Side-chain changes in a nanobody against Mediator subunit 18

The target is Mediator of RNA polymerase II transcription subunit 18 from the Chlorella clade, possibly a single domain of it: MAALECRAVGTLEEAQLGELTELLIGLSGTQPEALNQHEVVLKAPADAAASTTGGPRAWKPDLRLQHDLSPSSSGRGDAASEAWTVLQFSLHLRGKQHAALPATVRHVTRTQCTGEDVPAFWQALGFAPHFQLVRRGHCFLVPLEGQEVQVSVCRVLRLQPRPASHDGSASQPAAAQQWEELSPGRMLVEAVACVPSEADHMASVAAVTALAELLQLYTTLQRPPRAPGEPM

The starting binder is a 112-residue nanobody: EVQLVESGGGLVQAGGSLRLSCVASGINLSTSTVAWYRQPPGNERDWVATIIVSVPTYADSVKGRFTVSRDNAKNTLYLQMNSLEPEDTATYYCWDLFRDIWGQGTLVTVSS

In silico complex, binder last:
């Protein structure tokens, strides 16, 4: 499914988590949800070098594979068909009217993929490993300006490369491939509003902006940093 | 180091009550999301209840019978279990979401 995503991010000191969470509970009016998400990021296949003559090399988006790490609550126990969300993002919308916005707007394609080992399936198609993240925290749905803004507050961990273990006796235990927190003592705050591709995304930008005002005592929501290798 | 230690399990007759405790060390539960899970004999772990700061949520199978709470001064998560049924027989675990850490579990047996 294709949509436009309006996104802003900020950071929060961990000591303020309780206060921000109570504020977001009050703004949402619904129960918060736990966020326990694993994301596998794969690079596009190298044969993308089929760029046209005379032009710059075509940029291709990474493939982002996401699934929930939380243990099943249903008791069905049948995780043989594990569901993953497959995401790809366009370049952010450009032009003077978008460059001044406190948020990025991008096309996003979301699809569901199920299988025994979804990341391995995509790697067999030529996508190469890039990095992996885990997000652990809370999610809220906040109605603002006629839109629904998804707000998450989470710790972000990145899978560290395995240290070389080259003695002839034993490799490091699997625990040595541990996750490292990217910003110890700080939480990532994300605000996301999506609309169908044919809708007016400026309403989503207004909603995210209104949220940023409401949260300004705790965090400064702003445009996400540009991904490495992404053109200006 | 970070540890979660459950206690309060035991044998109880159907209709009875138990209160489980999960004491944390090395982490501050007031800034975390904490949950109870249970593993019936020969089965997978099932979610029981979660508390996000001040907001509890419950699995349908325990709603109205179980209450999760937190005492921040004692750094302890509680699970009050009332109107126990034989189907509640399981090893009960507490889990810290932010650190993905489990306790060792405490066994609850509900006899008919």
């Amino acid at each position: 499914m294709a949509a436009l995503e309006c996104r802003a991010v900020g950071t929060l000191e961990e000591a303020q988590l309780g206060e921000l969470t109570e504020l977001l509970i009050g703004l949402s009016g619904t129960q918060p949800e736990a966020l326990n998400q694993h994301e596998v990021v794969l690079k596009a296949p190298a044969d993308a070098a089929a760029s046209t003559t005379g032009g710059p090399r075509a940029w291709k988006p990474d493939l982002r594979l996401q699934h929930d790490l939380s243990p099943s609550s249903s008791g069905r126990g049948d995780a043989a068909s594990e569901a993953w969300t497959v995401l790809q993002f366009s370049l952010h919308l450009r032009g003077k009217q978008h460059a001044a916005l406190p948020a990025t707007v991008r096309h996003v394609t979301r699809t569901q993929c199920t299988g025994e080992d979804v990341p391995a399936f995509w790697q067999a198609l030529g996508f190469a490993p890039h990095f992996q993240l885990v997000r652990r925290g809370h999610c809220f749905l906040v109605p603002l300006e006629g839109q629904e803004v998804q707000v998450s507050v989470c710790r972000v961990l990145r899978l560290q490369p395995r240290p070389a273990s080259h003695d002839g006796s034993a490799s490091q235990p699997a625990a040595a491939q541990q996750w490292e927190e990217l910003s110890p003592g700080r939480m990532l705050v994300e605000a996301v509003a999506c609309v169908p591709s044919e809708a007016d995304h400026m309403a989503s930008v207004a909603a995210v902006t209104a949220l940023a005002e409401l949260l300004q005592l705790y965090t400064t929501l702003q445009r996400p940093p540009r991904a490495p290798g992404e053109p200006m | 180091e970070v540890q979660l230690v459950e206690s309060g399990g035991g044998l109880v007759q159907a209709g009875g009550s138990l209160r489980l405790s999960c004491v944390a060390s090395g982490i501050n539960l007031s800034t975390s999301t904490v949950a109870w899970y249970r593993q019936p004999p020969g089965n997978e772990r099932d979610w029981v209840a979660t508390i996000i700061v001040s907001v509890p949520t419950y699995a349908d199978s325990v709603k109205g019978r179980f209450t999760v709470s937190r005492d921040n001064a004692k750094n302890t998560l509680y699970l009050q279990m009332n109107s126990l049924e034989p189907e509640d027989t399981a090893t009960y675990y507490c889990w810290d979401l932010f650190r993905d850490i489990w306790g060792q579990g405490t066994l609850v047996t509900v006899s008919s």

Residues are numbered sequentially along each chain, not by an antibody scheme. The target site spans a helix (L17 to I25), a loop leading into a strand (Q31 to N36), strands bearing R136, H138 and R155, and a loop at P71. The nanobody sets CDR2 against the helix and target P32, CDR1 at H138, and CDR3 by the arginines. All structures and binding effects here are computed, not measured. Each mutant is built from and compared with the baseline, the best design so far.

The first mutant combines T33E, T57F and L97V. In the starting binder, T33 hydrogen-bonds to target H138, T57 rests on target Q31, and L97 lies against target A34 and N36. Predicted binding is far weaker. The model finds no reliable pose, so contacts cannot show which change is responsible, and the starting design stays.

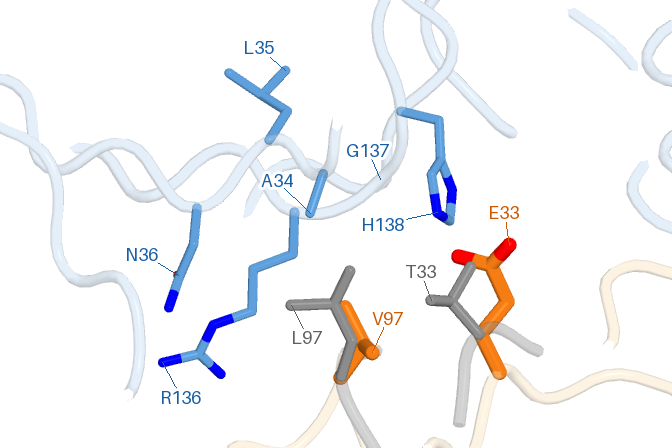
L97V and T33E near target A34, N36 and H138, with old side chains gray, new ones orange and target residues blue. Throughout, dashed lines are the polar contacts of just the one model drawn; some don't hold up in repeat predictions, and the text doesn't count them.

Next come T31K, L97V and F98L. Binder T31 grazes target L17, L97 touches target A34 and N36, and F98 reaches across target L17, R136 to H138, R155 and M187. This mutant outperforms the start in silico and becomes the baseline. In a shifted pose, V97 meets target H138, L98 keeps target R155 and M187, and K31 has no stable partner. Binder I52 moves onto the target helix and W47 onto target Q31, while T33 loses its hydrogen bond. Smaller CDR3 side chains may allow this reseating, though no change is tested alone.

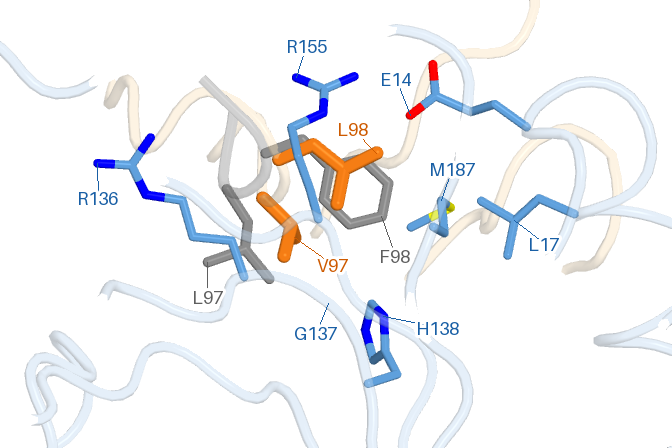
F98L and L97V beside target L17, R136, H138, R155 and M187.

T33A, T50R and D100G are made together. Binder T33 and T50 only brush target H138, with T33 also near target L17, and D100 leans on target R136. The result is much weaker predicted binding, and the baseline holds. No dependable pose emerges. Adding a positive charge and removing a negative one plausibly suits this arginine-bearing surface poorly.

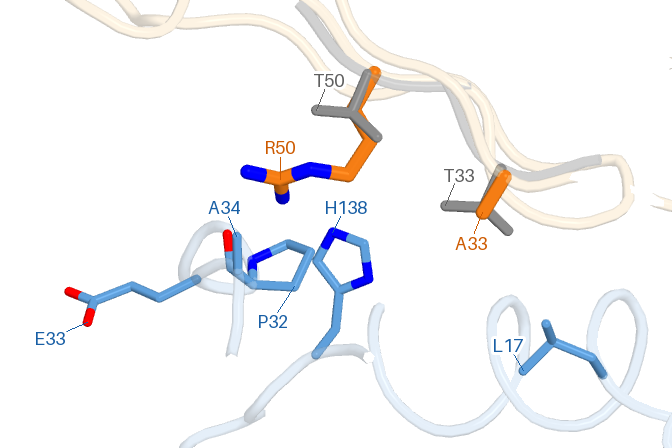
T50R and T33A overlaid on the baseline pose, near target L17, P32 and H138.

T33E and T57F are now tried on the current baseline, where T33 skims target L17 and H138 and T57 touches target P32. Predicted binding is stronger, and both changes are kept. Binder E33 lies against target L17 and hydrogen-bonds to H138, and F57 covers target I25 and P32, although L98 loses target M187. Longer reach and more nonpolar contact probably help. The new baseline differs from the first mutant only by T31K and F98L, so one or both of those evidently make the combination workable.

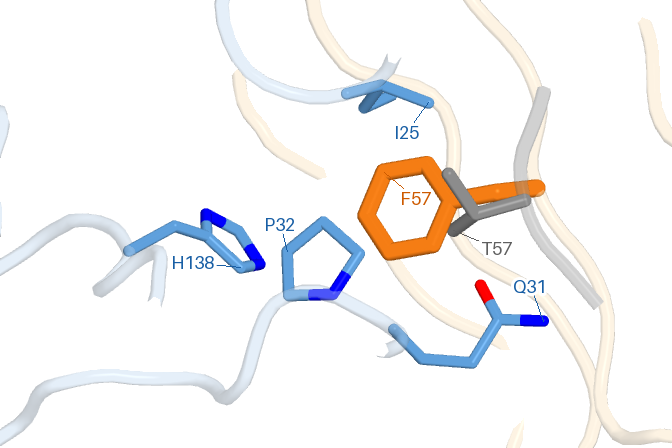
T57F with target I25, Q31, P32 and H138.

The next mutant pairs V55D with R99H. Binder V55 sits on T21 and E22 of the target helix, and R99 scarcely reaches target R136. It underperforms badly in silico and is dropped. Neither new residue holds a contact, and the pose moves, taking binder E33 off target L17 and H138 into a salt bridge with R155. Repulsion between D55 and target E22 is a possible cause.

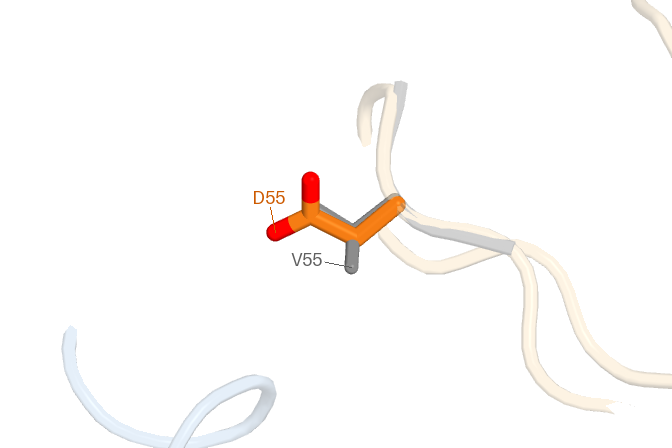
V55D with the earlier binder overlaid on the new pose and no target residue near enough to draw.

V55I, L98V and D100S follow. Binder V55 touches target T21 and E22, L98 touches target R155, and D100 hydrogen-bonds to target N36 while resting on R136. Predicted binding weakens sharply, so none is kept. I55 adds target I25 and the V98 backbone bonds to target R136, but S100 lacks the N36 bond and hardly meets R136. Binder W47 and W95 also lose target Q31 and A34, respectively. These losses may outweigh the gains.

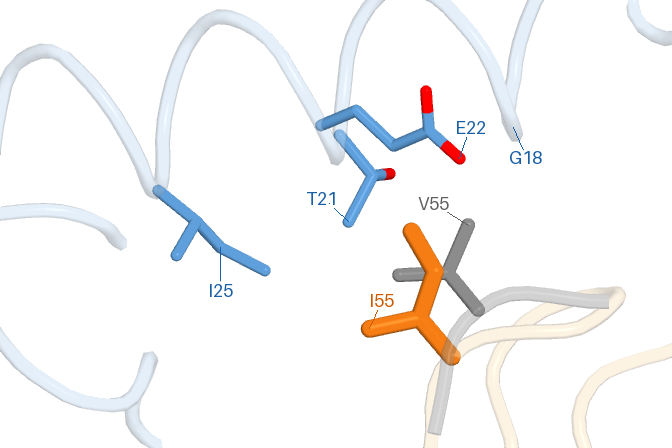
V55I beside target G18, T21, E22 and I25.

V53N and D100Y replace a valine lying on target L17 and G18 and the aspartate at target N36 and R136. In silico the pair falls far short of the baseline and is set aside. It has no trustworthy pose. Asparagine may be too polar for the helix patch, or tyrosine a poor substitute for a small acid.

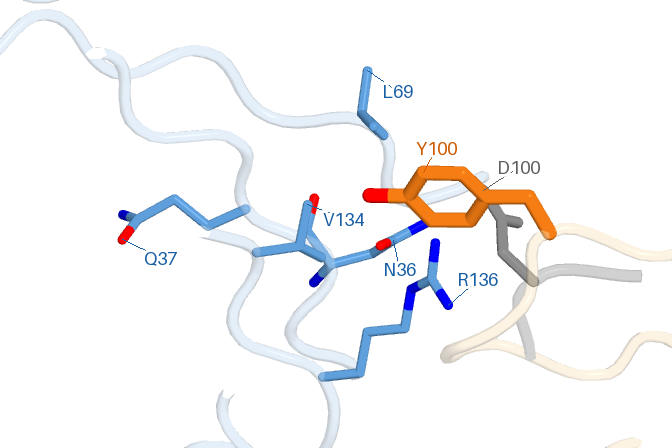
D100Y overlaid on the baseline pose, near target N36, L69, V134 and R136.

D100R alone alters the same contact with target N36 and R136. Predicted binding is far weaker, and D100 stays. The model cannot place this mutant with confidence. A long cation next to target R136 likely brings repulsion where the aspartate offered a complementary charge.

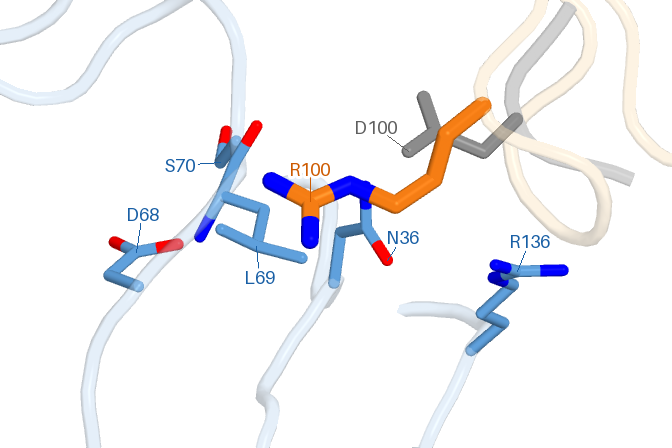
D100R overlaid on the baseline pose, near target N36, D68 and R136.

Another mutant carries V55L, F57I and V97E. In the baseline, V55 meets target T21 and E22, F57 meets target I25 and P32, and V97 meets target G137 and H138. It underperforms by a wide margin in silico and is discarded. With no settled pose, the cause is uncertain, though burying a charge at binder position 97 could be costly.

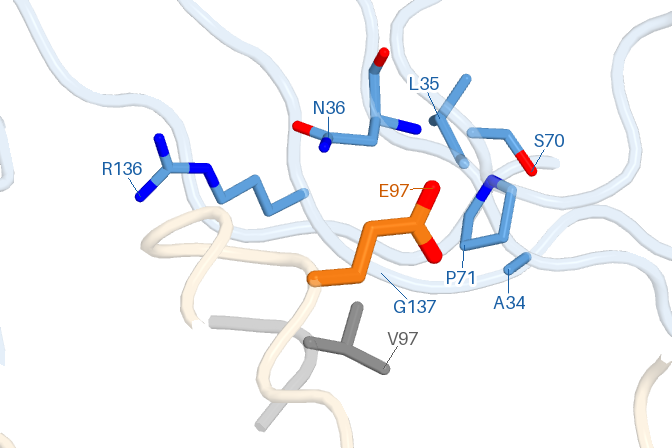
V97E overlaid on the baseline pose, near target A34, N36, R136 and G137.

F57L and L98E swap out the ring on target I25 and P32 and the leucine against target R155. The baseline stays, as predicted binding is much weaker. A glutamate might be expected to pair with R155, yet no reliable pose appears. Nonpolar contact with the arginine may matter more, or the loss of the ring may be responsible.

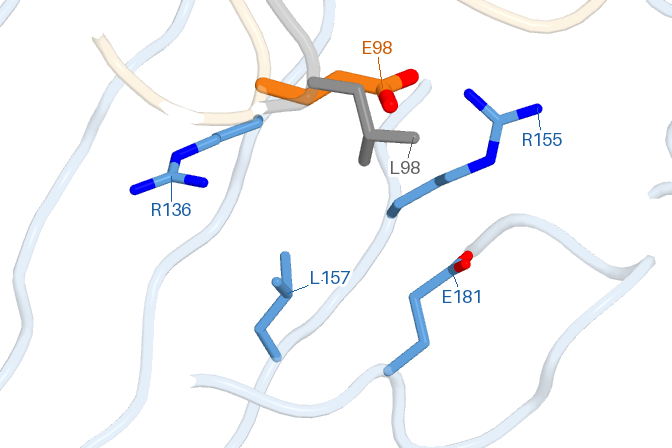
L98E overlaid on the baseline pose, near target R136, R155, L157 and E181.

V97L restores the starting residue where valine now touches target G137 and H138. This single change makes predicted binding far weaker, and V97 is retained. No convincing pose remains. Leucine is accommodated in the starting design, so the likely explanation is that the shifted interface leaves room only for the smaller side chain.

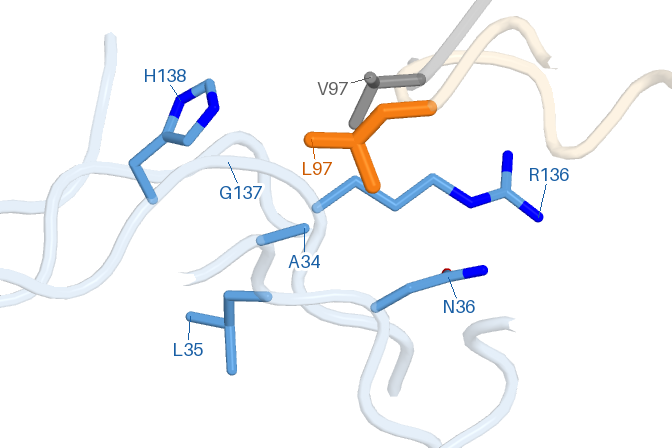
V97L among target A34, N36, G137 and H138.

I52L is then combined with L98E. Binder I52 nestles among target L17, T21 and H138, and L98 lies along target R155. The mutant heavily underperforms in silico and is not kept. Its placement is unresolved. Both mutants carrying L98E fare poorly, which casts suspicion on the glutamate without isolating it.

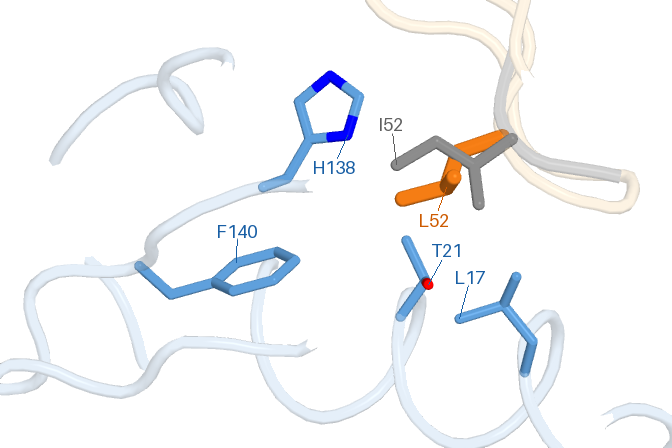
I52L overlaid on the baseline pose, near target L17, T21, H138 and F140.

I52S and Y58F change the isoleucine at target L17, T21 and H138 and a tyrosine whose backbone bonds to target Q31. Much weaker predicted binding leaves the baseline in place. Neither new residue keeps a steady contact, and as the pose shifts, binder E33 trades target H138 for R155. Since phenylalanine could make the same backbone bond, the loss of nonpolar bulk at position 52 is the likelier cause.

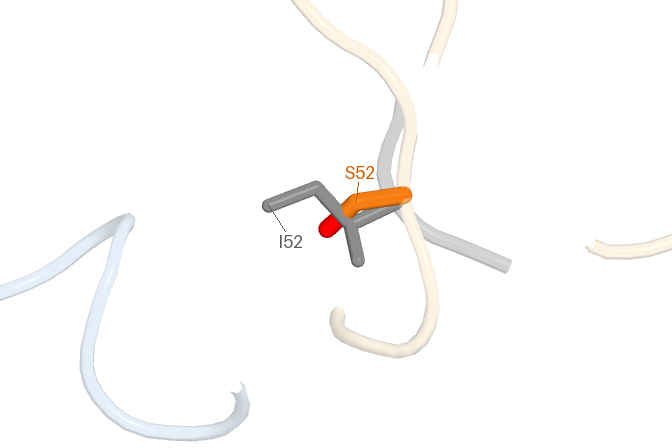
I52S with the earlier binder overlaid on the new pose and no target residue within drawing range.

S54N changes a CDR2 residue that has no lasting contact with the target. The mutant outperforms the baseline in silico and replaces it. N54 has no steady partner either, so the contacts do not explain the gain.

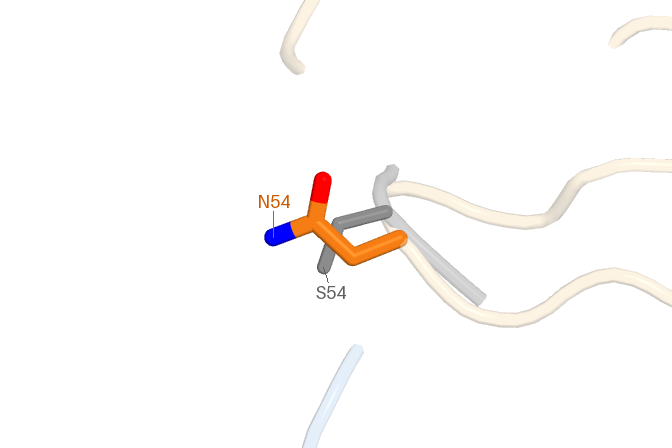
S54N, with no target residue close enough to draw.

F57E and D100N put an acid in place of the ring on target I25 and P32, and an amide in place of the acid at target N36 and R136. Predicted binding is far weaker, and neither is adopted. The model settles on no clear pose. Charge on a nonpolar patch and lost attraction to target R136 could both contribute.

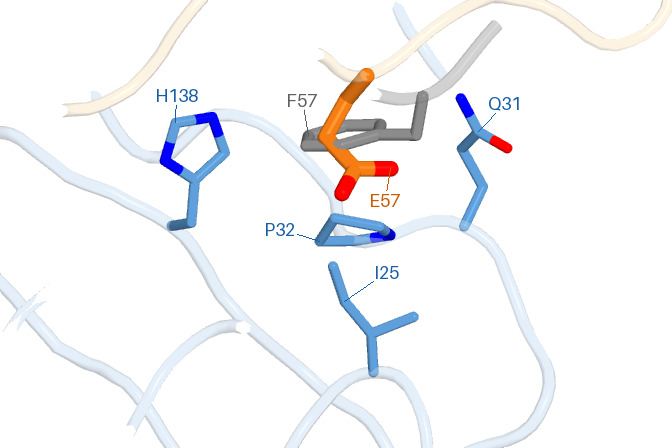
F57E with target I25, Q31, P32 and H138.

The best design carries T31K, T33E, S54N, T57F, L97V and F98L. Its interface is confidently modelled, and its predicted binding is far stronger than that of the start.

Its sequence is: EVQLVESGGGLVQAGGSLRLSCVASGINLSKSEVAWYRQPPGNERDWVATIIVNVPFYADSVKGRFTVSRDNAKNTLYLQMNSLEPEDTATYYCWDVLRDIWGQGTLVTVSS

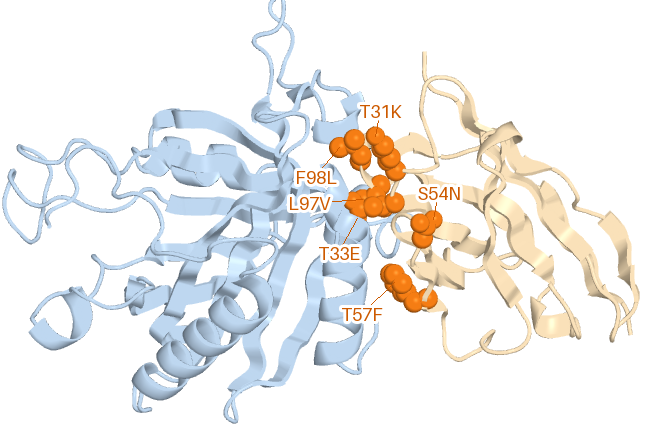
The final complex, with the target pale blue, the binder pale orange and side chains that differ from the start as orange spheres.

Against this target, the predictions favor a nonpolar CDR2 face, with binder I52, V53 and V55 on the target helix and an aromatic F57 over target I25 and P32. They favor acids at particular spots, with binder E33 bonded to target H138 and binder D100 at target N36 and R136. In CDR3 they prefer a compact V97 by target G137 and a nonpolar L98 along target R155. Binder Y37, W95 and W102 around target P71, and W47 and the Y58 backbone at target Q31, complete the interface.

The clearest things to avoid in this binder are arginine at 100 and leucine at 97, each tested alone. Combined changes also argue, less directly, against polar residues at 52 and 53, acids at 55, 57, 97 and 98, and other replacements of D100. A salt bridge from binder E33 to target R155 is not enough, since it appears only in mutants with far weaker predicted binding.